# Recognition of a DUF3303 protein by a nanobody

The target is a DUF3303 domain-containing protein from Mycobacteriales: MKYVITWTVREGGSAAENEEAARRSLEVFARWTPAEGANFHQFLGRLDGTGGFAFVEADDPNDILDGPTKFGPFFEFHVYPVADIAVTTEAAQHAVEFRGSIS

The starting binder is a nanobody of 121 residues: QVQLVESGGALVQPGGSLRLSCAASGFRDTTFVWRWYRQAPGKEREWVAYIYAEGGRTSYEDSVKGRFTISRDDARNTVYLQMNSLKPEDTAVYYCAKLYLDSGGDLKLSWGQGTQVTVSS

The two are predicted to dock like this:
Amino acid sequence: MKYVITWTVREGGSAAENEEAARRSLEVFARWTPAEGANFHQFLGRLDGTGGFAFVEADDPNDILDGPTKFGPFFEFHVYPVADIAVTTEAAQHAVEFRGSIS
Amino acid sequence: QVQLVESGGALVQPGGSLRLSCAASGFRDTTFVWRWYRQAPGKEREWVAYIYAEGGRTSYEDSVKGRFTISRDDARNTVYLQMNSLKPEDTAVYYCAKLYLDSGGDLKLSWGQGTQVTVSS
């Protein structure tokens, strides 16, 4: 199953508190092992330095949950289950047909 | 694929020293962090030390702090673990690992095959 995962830095404290959180997140990342069942196809940082995103494939939802839970104190995560555009287009066409059948 | 080859493992007496090496092949990846792990017989693999490729920040597991030093040689694409004041409880297979982006942008973790360190009288 395919996912788009985005994250942004949590900033709500003083500059010193934000710096410490950034430092701690690097300590966690230095020891983080990506879930074996997750295939990270794009692992990208935003050029404004405030977060990143990844395109990830995994069959087990626990493999998707691994990163957001371990990094949750430092980043706000959004996880979007996605499908190939052909799947969503076909569903939209069926919905048009259904609505058109209702006079 | 990045290949990692550890070397330098040996039999040594308590109080002795060893230097482990881990050489990586390839220049097309973006390395985030190098790591050393160890696994004693019948035990789970445990983290020992890391060094960031950018900035060179290091950290150590508490039981090796002050005795072990991780370092790197960028020209040789190699990471080292200097182990001093070795104790019998340091006996293990030592593995290096590398977290990196490959040439396609995919996040990878690669492991070496391991090198045996035995500390006994």
């Amino acid at each position: 199953m395919k996912y788009v995962i985005t994250w942004t830095v949590r900033e709500g404290g003083s500059a010193a508190e934000n710096e410490e959180a950034a430092r701690r997140s690097l300590e966690v990342f230095a020891r983080w092992t990506p879930a074996e069942g997750a295939n990270f196809h794009q692992f990208l940082g935003r050029l404004d330095g405030t977060g990143g995103f990844a395109f990830v494939e995994a069959d087990d939802p626990n493999d998707i949950l691994d990163g957001p839970t371990k990094f949750g104190p430092f980043f706000e995560f959004h996880v979007y289950p996605v499908a190939d555009i052909a799947v969503t287009t076909e569903a939209a066409q069926h919905a048009v047909e259904f609505r058109g059948s209702i006079s | 694929q990045v290949q990692l080859v550890e070397s330098g493992g040996a039999l040594v007496q308590p109080g002795g020293s060893l230097r482990l090496s881990c050489a990586a092949s390839g220049f097309r990846d973006t390395t985030f962090v190098w790591r050393w792990y160890r696994q004693a017989p019948g035990k789970e693999r445990e983290w020992v030390a890391y060094i960031y490729a950018e900035g060179g920040r290091t950290s150590y597991e508490d039981s090796v702090k002050g005795r072990f030093t991780i370092s790197r040689d960028d020209a040789r694409n190699t990471v080292y673990l200097q182990m001093n004041s070795l104790k019998p409880e340091d006996t293990a297979v030592y593995y290096c690992a590398k977290l990196y982006l490959d040439s396609g942008g995919d996040l990878k973790l690669s492991w070496g095959q391991g090198t045996q360190v035995t500390v006994s009288s």

The site on the target comprises a helical stretch from Arg23 to Arg31, a loop from Trp32 to Pro34, and a strand from Phe40 to Phe43. The nanobody's first two binding loops, CDR1 and CDR2, lie mainly against the helix, while CDR3 reaches across the loop to the strand. Numbering is sequential along each chain and follows no antibody scheme.

Every structure and outcome described here is computed, not measured. Each step makes one or more replacements in the working design, the best binder up to that point.

## 1. Leu99

According to the structural model, phenylalanine in place of Leu99 decreases binding to the target. This CDR3 leucine rests against the target's Phe29 and Pro34, where helix gives way to loop. The variant has no reliably predicted pose, so a poor fit of the larger ring in these surroundings is only an inference. Leucine stays.

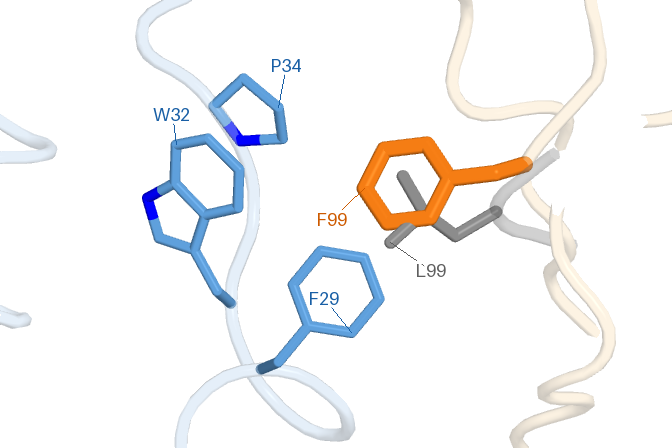
Phenylalanine (orange) in place of the binder's Leu99 (gray), with the target's Phe29, Trp32 and Pro34 in blue. These views use one predicted model apiece and draw its polar contacts as dashes; a bond that most other predictions lack is treated as absent in the text.

## 2. Leu109

Against the target, the form with glutamine in place of Leu109 is predicted to perform on a par with the working design. Both side chains lie against the target's Thr33 from CDR3, and glutamine adds a hydrogen bond to it. That bond may merely repay the cost of taking the amide out of water. The replacement is not kept.

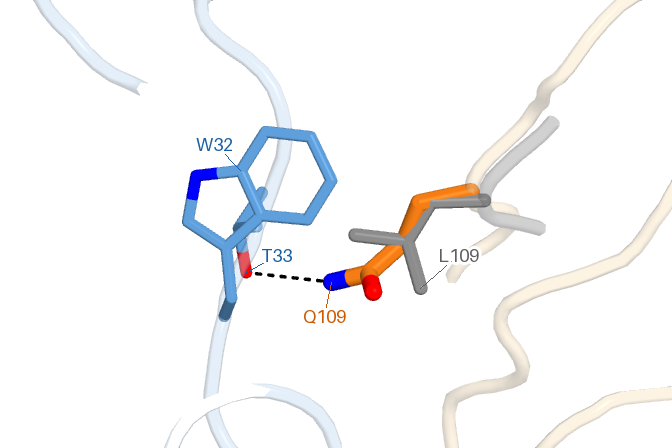
Glutamine in place of Leu109, beside the target's Trp32 and Thr33.

## 3. Phe32

All told, the variant with leucine in place of Phe32 is expected to bind the target more strongly. Leucine preserves this CDR1 position's contact with the target's Phe29. Elsewhere, the binder's Tyr50 gains packing and a hydrogen bond with the target's Glu27, and its Asp106 bonds to the target's His41, while its Leu101 draws away from the target's Phe43. The smaller side chain may let the whole interface settle differently. This variant becomes the working design.

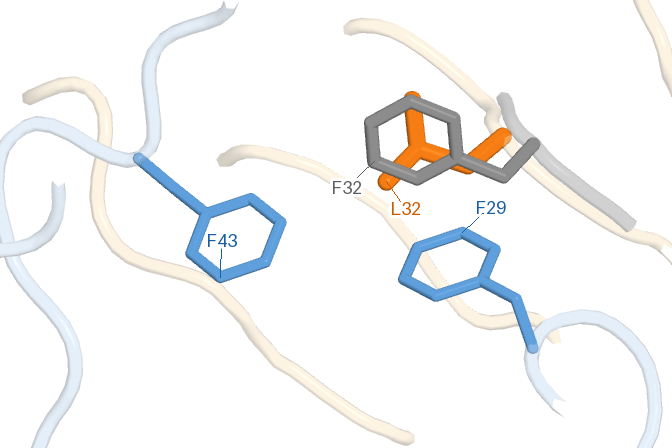
Leucine in place of Phe32, with the target's Phe29 and Phe43.

## 4. Gly104

With histidine in place of Gly104, the computed affinity seems about the same as that of the working design. Glycine, in CDR3, only grazes the target's Gln42. Histidine forms a backbone hydrogen bond to that residue, but its ring appears to add little. Glycine is retained.

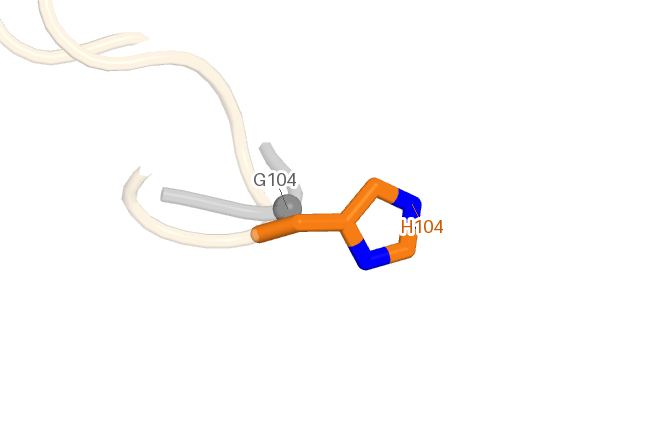
Histidine in place of Gly104, with no target residue close enough to be drawn.

## 5. Arg35

Introduced into the binder, alanine in place of Arg35 gives a predicted affinity that is severely compromised. This CDR1 arginine hydrogen-bonds to the backbone of the target's Phe29, Ala30 and Trp32 and lies against its Arg31. Carbonyl groups left exposed at the end of a helix are natural partners for a guanidinium group. Alanine can neither reach nor bond to them, and no dependable complex emerges. Arginine stays.

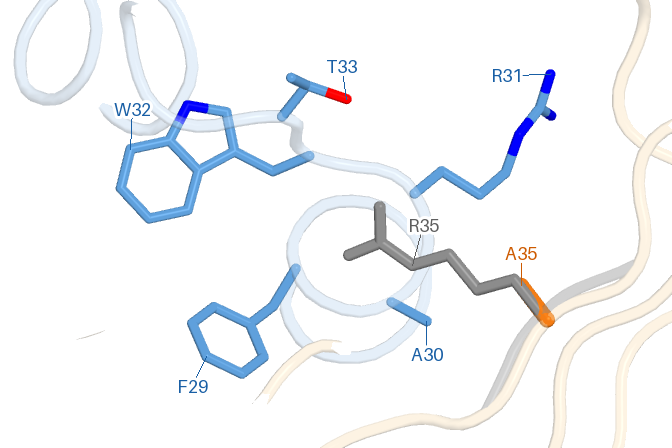
Alanine in place of Arg35, laid onto the earlier design's pose, with the target's Phe29 through Thr33.

## 6. Glu54

With valine in place of Glu54, modelled binding resembles that of the working design. Neither residue holds a lasting contact with the target from this CDR2 position, which probably explains why losing the charge matters so little. The working design is unchanged.

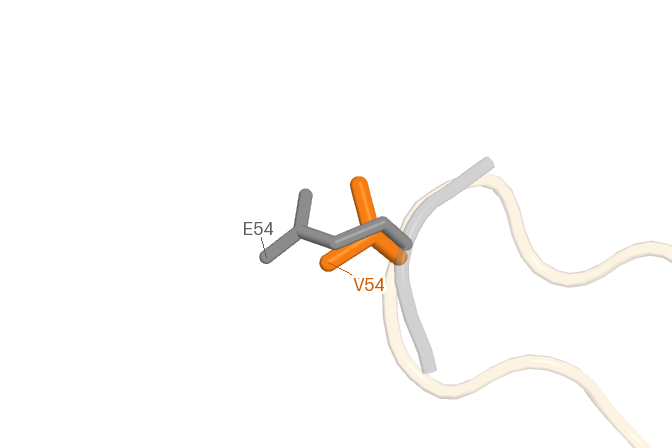
Valine in place of Glu54, with no target residue near enough to show.

## 7. Arg57 and Leu99

According to the structural model, tryptophan in place of Arg57 together with phenylalanine in place of Leu99 increases binding. In CDR2, arginine holds a positive charge near the target's Arg23, whereas tryptophan is neutral and lies on the target's Leu26. In CDR3, phenylalanine keeps leucine's contacts with the target's Phe29 and Pro34 and also reaches its Trp32. The binder's Leu107 loses touch with that tryptophan, and its Tyr50 loses the hydrogen bond to the target's Glu27.

Less repulsion and broader nonpolar packing are plausible causes, but neither replacement can take the credit alone. Phenylalanine by itself fares worse in step 1, so its effect may depend on the binder's Leu32 or Trp57, or the tryptophan may outweigh it. Both replacements are carried forward.

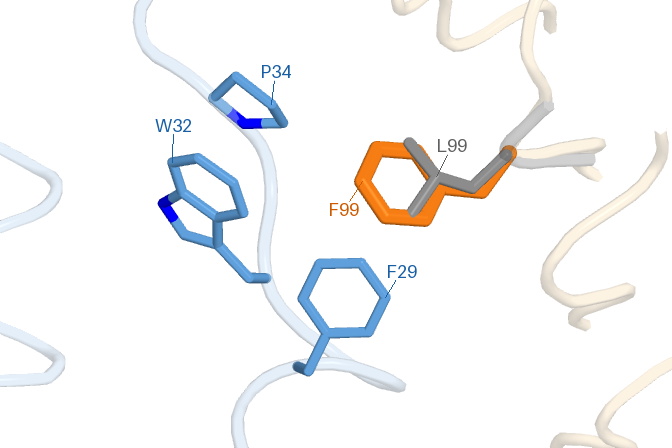
Phenylalanine in place of Leu99, with the target's Phe29, Trp32 and Pro34.

## 8. Leu101

The form with tryptophan in place of Leu101 is predicted to perform far worse than the working design. Leucine, in CDR3, scarcely reaches the target's Phe43, and tryptophan does pack against it. The binder's Arg35 also gains contact with the target's Ala30. However, the binder's Leu32 and Tyr52 both part from the target's Phe29, and its Phe99 from the target's Trp32. The bulky indole seems to win a peripheral contact by disturbing central ones. Leucine stays.

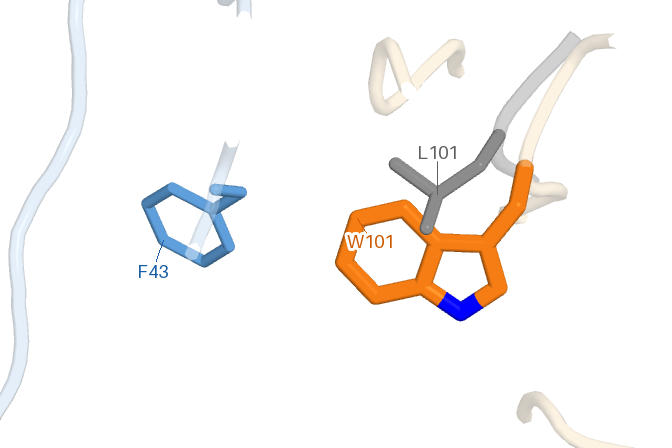
Tryptophan in place of Leu101, beside the target's Phe43.

## 9. Tyr52 and Leu109

All told, the variant with valine in place of Tyr52 and arginine in place of Leu109 is expected to bind much more weakly. The CDR2 tyrosine covers the target's Leu26, Phe29 and Ala30 and bonds to the backbone of the first, while the CDR3 leucine touches the target's Thr33. The variant cannot be placed with confidence. Valine may be too short to cover the helix, or arginine may be unwelcome by the loop; the pairing leaves this unresolved. Neither is kept.

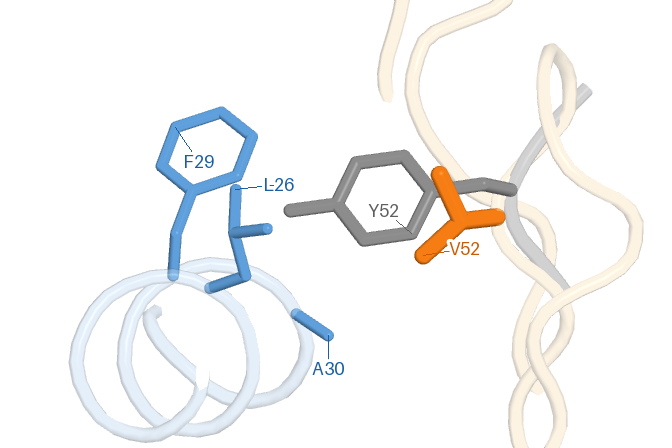
Valine in place of Tyr52, with the target's Leu26, Phe29 and Ala30.

## 10. Tyr52

With phenylalanine in place of Tyr52, the computed affinity appears to match that of the working design. The hydrogen bond to the backbone of the target's Leu26 disappears, but the ring still covers the target's Leu26, Phe29 and Ala30. This suggests that the aromatic surface matters more than the hydroxyl. Tyrosine is retained.

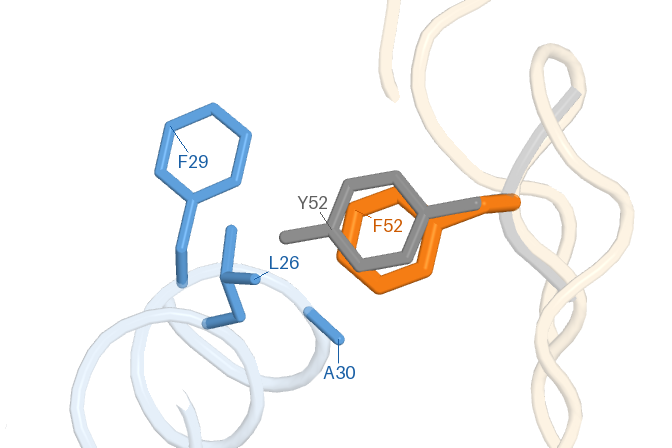
Phenylalanine in place of Tyr52, with the target's Leu26, Phe29 and Ala30.

## 11. Tyr50

Introduced into the binder, glutamate in place of Tyr50 gives a greatly reduced predicted affinity. This CDR2 tyrosine lies across the target's Ala30 and Arg31. An acid might seem a good partner for that arginine, yet the model finds no convincing arrangement. Presumably a flexible, strongly hydrated side chain cannot stand in for a flat packing surface. Tyrosine stays.

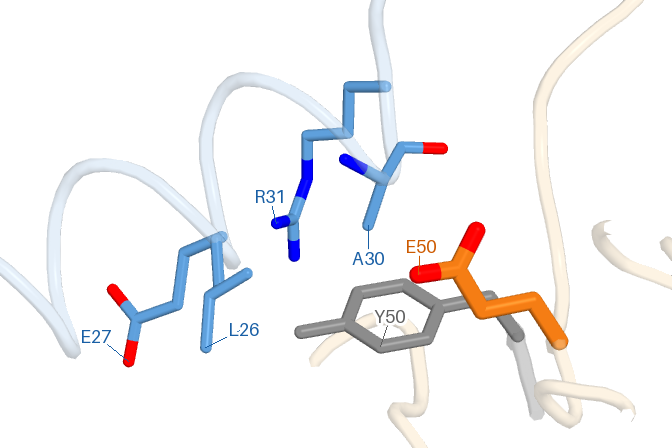
Glutamate in place of Tyr50, with the target's Leu26, Glu27, Ala30 and Arg31.

## 12. Leu107

With isoleucine in place of Leu107, modelled binding trails far behind that of the working design. This CDR3 leucine makes a backbone-to-backbone hydrogen bond with the target's Phe40, and its side chain nestles against that residue and the target's Phe43. Isoleucine has the same volume but branches closer to the main chain, which may spoil the fit against the strand. The variant's pose is too uncertain to confirm this. Leucine remains.

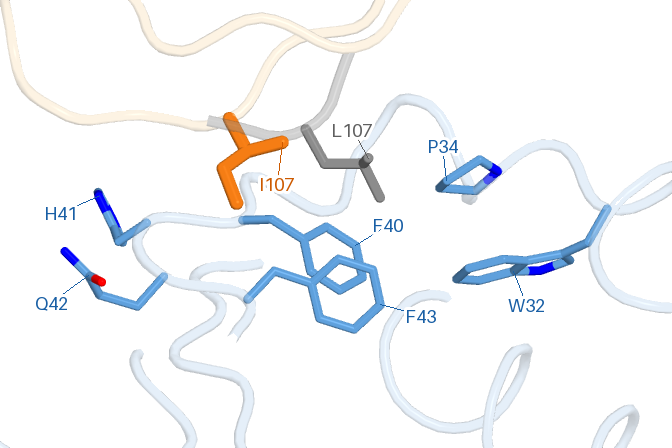
Isoleucine in place of Leu107, with the target's Trp32, Pro34 and Phe40 through Phe43.

## 13. Tyr50

According to the structural model, phenylalanine in place of Tyr50 leaves binding essentially unaffected. The ring keeps its contacts with the target's Ala30 and Arg31 and also meets its Glu27, while the binder's Trp57 comes against the target's Arg23. Read beside step 11, this implies that the ring is the useful part and the hydroxyl is dispensable. The working design keeps tyrosine.

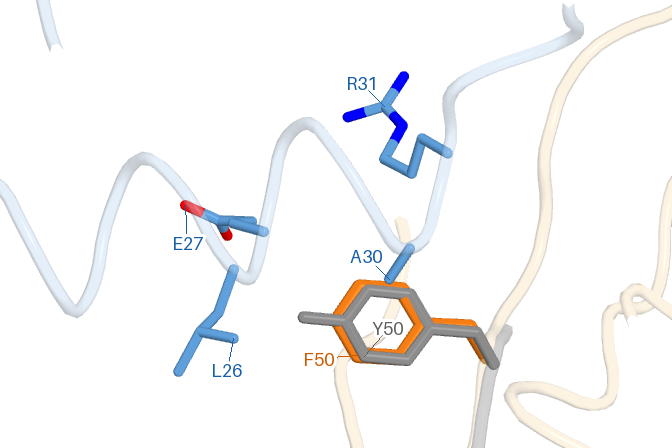
Phenylalanine in place of Tyr50, with the target's Leu26, Glu27, Ala30 and Arg31.

## 14. Tyr50 and Leu107

The form with arginine in place of Tyr50 and asparagine in place of Leu107 is predicted to perform far worse than the working design. A charged chain replaces the ring on the target's Ala30 and Arg31, and a polar amide replaces the hydrocarbon on its Phe40 and Phe43. No trustworthy pose results. Lost nonpolar packing at either position could be responsible, and both replacements are set aside.

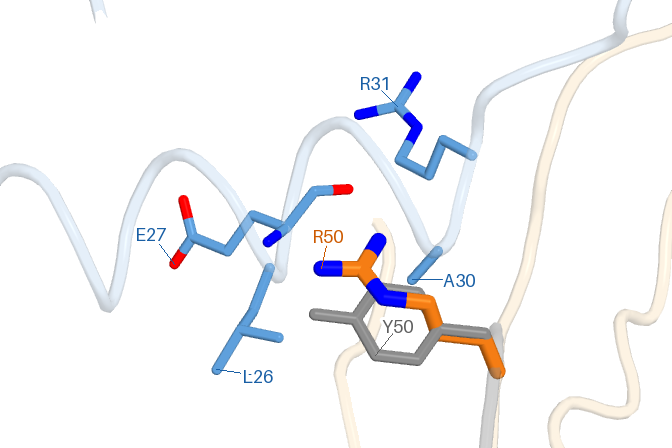
Arginine in place of Tyr50, laid onto the earlier design's pose, with the target's Leu26, Glu27, Ala30 and Arg31.

## 15. Leu107

All told, the variant with phenylalanine in place of Leu107 is expected to bind much more weakly. It retains the backbone hydrogen bond with the target's Phe40, still lies against the target's Phe40 and Phe43, and even reaches its Phe29. These contacts do not explain the loss, although a rigid ring may be hard to accommodate here. Leucine stays.

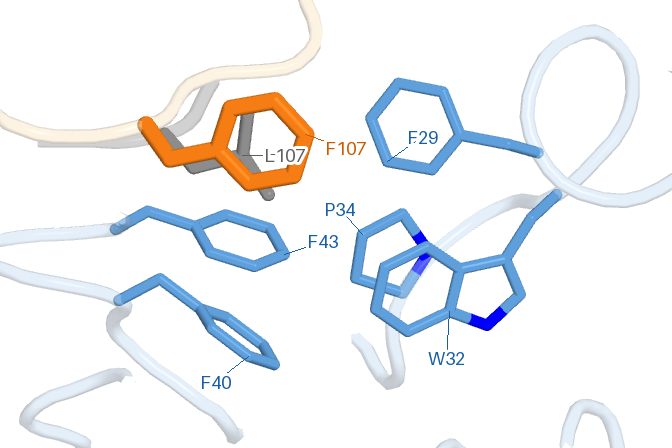
Phenylalanine in place of Leu107, among the target's Phe29, Trp32, Pro34, Phe40 and Phe43.

## 16. Asp106

With tyrosine in place of Asp106, the computed affinity seems no different from that of the working design. The CDR3 aspartate touches and hydrogen-bonds to the target's His41. Tyrosine gives up the bond but spreads over the target's Asn39 and His41. The binder's Gly104 also gains a backbone hydrogen bond to that histidine, and its Trp57 meets the target's Arg23. Gains and losses apparently balance, and the replacement is not adopted.

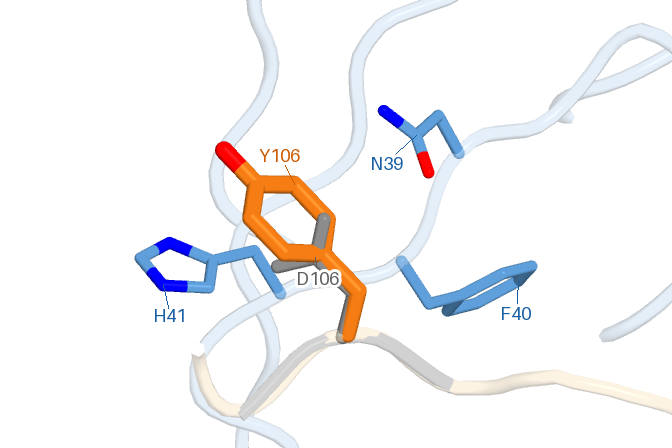
Tyrosine in place of Asp106, with the target's Asn39, Phe40 and His41.

## 17. Arg35

Introduced into the binder, tryptophan in place of Arg35 sharply compromises the predicted affinity. In the working design, arginine bonds to the backbone of the target's Ala30 and Trp32 and leans on its Arg31. Tryptophan, like alanine earlier, yields no well-defined complex. Bulk therefore seems no substitute for arginine's reach and its fan of hydrogen-bond donors. Arginine remains.

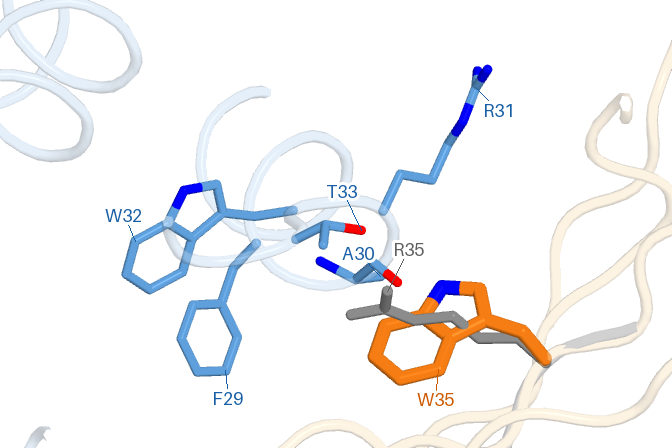
Tryptophan in place of Arg35, laid onto the earlier design's pose, with the target's Phe29 through Thr33.

## 18. Leu101 and Leu107

With tyrosine in place of Leu101 and valine in place of Leu107, modelled binding falls far short of that of the working design. The first leucine only brushes the target's Phe43, while the second is seated against the target's Phe40 and Phe43. The variant's placement is uncertain. Either replacement could be at fault, since a large ring at position 101 and early branching at position 107 each fare badly in steps 8 and 12, respectively. Both leucines stay.

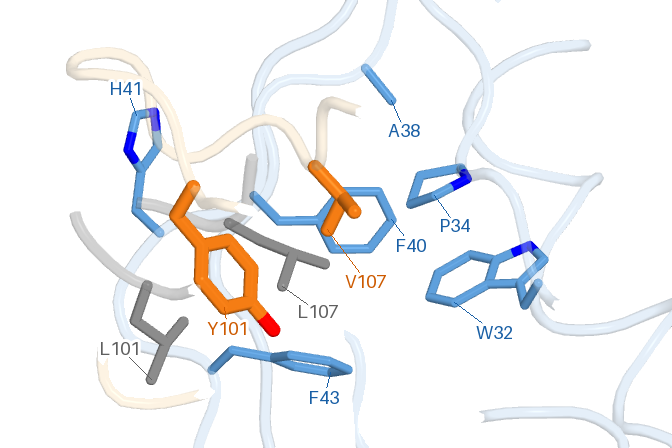
Tyrosine in place of Leu101 and valine in place of Leu107, laid onto the earlier design's pose, with target residues including Trp32, Phe40 and Phe43.

## 19. Asp106

According to the structural model, alanine in place of Asp106 increases binding to the target. Alanine keeps the contact with the target's His41 but loses the hydrogen bond, so the contacts alone do not account for the gain. Nor does removal of the charge, since tyrosine brings no benefit. Perhaps a small, neutral side chain avoids both the cost of dehydrating a carboxylate and that of housing a ring. The replacement is kept.

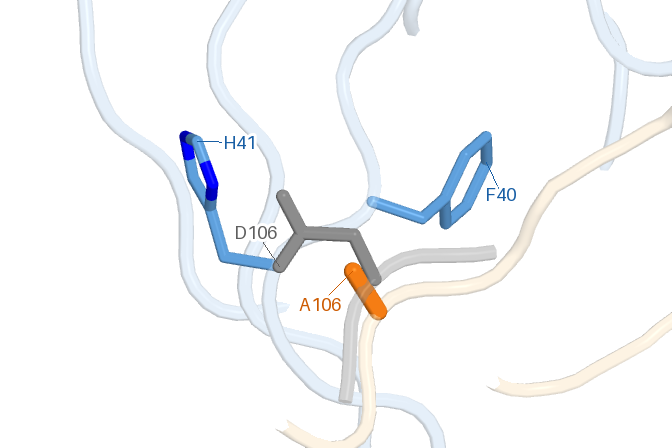
Alanine in place of Asp106, with the target's Phe40 and His41.

## The resulting design

The best design overall carries leucine in place of Phe32, tryptophan in place of Arg57, phenylalanine in place of Leu99 and alanine in place of Asp106. It is predicted to bind far better than the starting nanobody, and its interface is modelled with confidence.

Its sequence is: QVQLVESGGALVQPGGSLRLSCAASGFRDTTLVWRWYRQAPGKEREWVAYIYAEGGWTSYEDSVKGRFTISRDDARNTVYLQMNSLKPEDTAVYYCAKFYLDSGGALKLSWGQGTQVTVSS

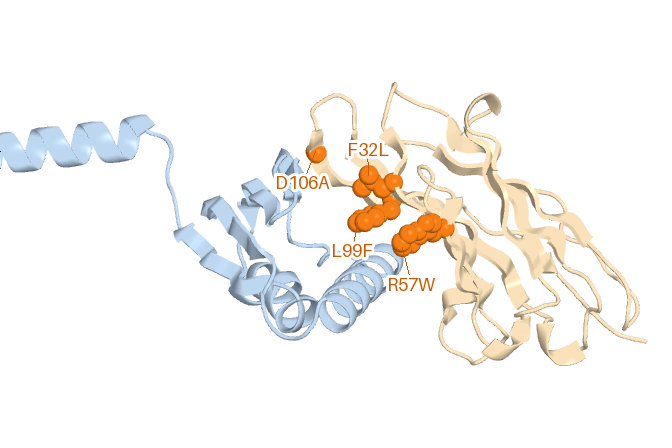
The whole final complex, with the target in pale blue, the binder in pale orange, and the side chains that differ from the start as orange spheres.

## What the target wants from a binder

The predictions favor a largely nonpolar face built around two exacting binder residues. Arg35 bonds to the target's backbone where the helix ends, and neither alanine nor tryptophan can replace it. Leu107 pairs with the target's strand and fits against its Phe40 and Phe43, where even isoleucine and phenylalanine are strongly disfavored.

Along the helix, the predictions favor aromatic rings at binder positions 50 and 52, with tyrosine and phenylalanine serving about equally, and leucine at position 32 against the target's Phe29. Tryptophan at 57 and phenylalanine at 99 are favored as a pair, covering the target's Leu26 and the patch formed by its Phe29, Trp32 and Pro34. Alanine is preferred at binder position 106, while positions 54, 104 and 109 tolerate the single replacements tried.

The models argue against a charged side chain at binder position 50, a bulky ring at 101, and any of the tested departures from Arg35 or Leu107. They favor preserving the fit around the target's Phe29 and Phe40 over adding hydrogen bonds or bulk at the rim.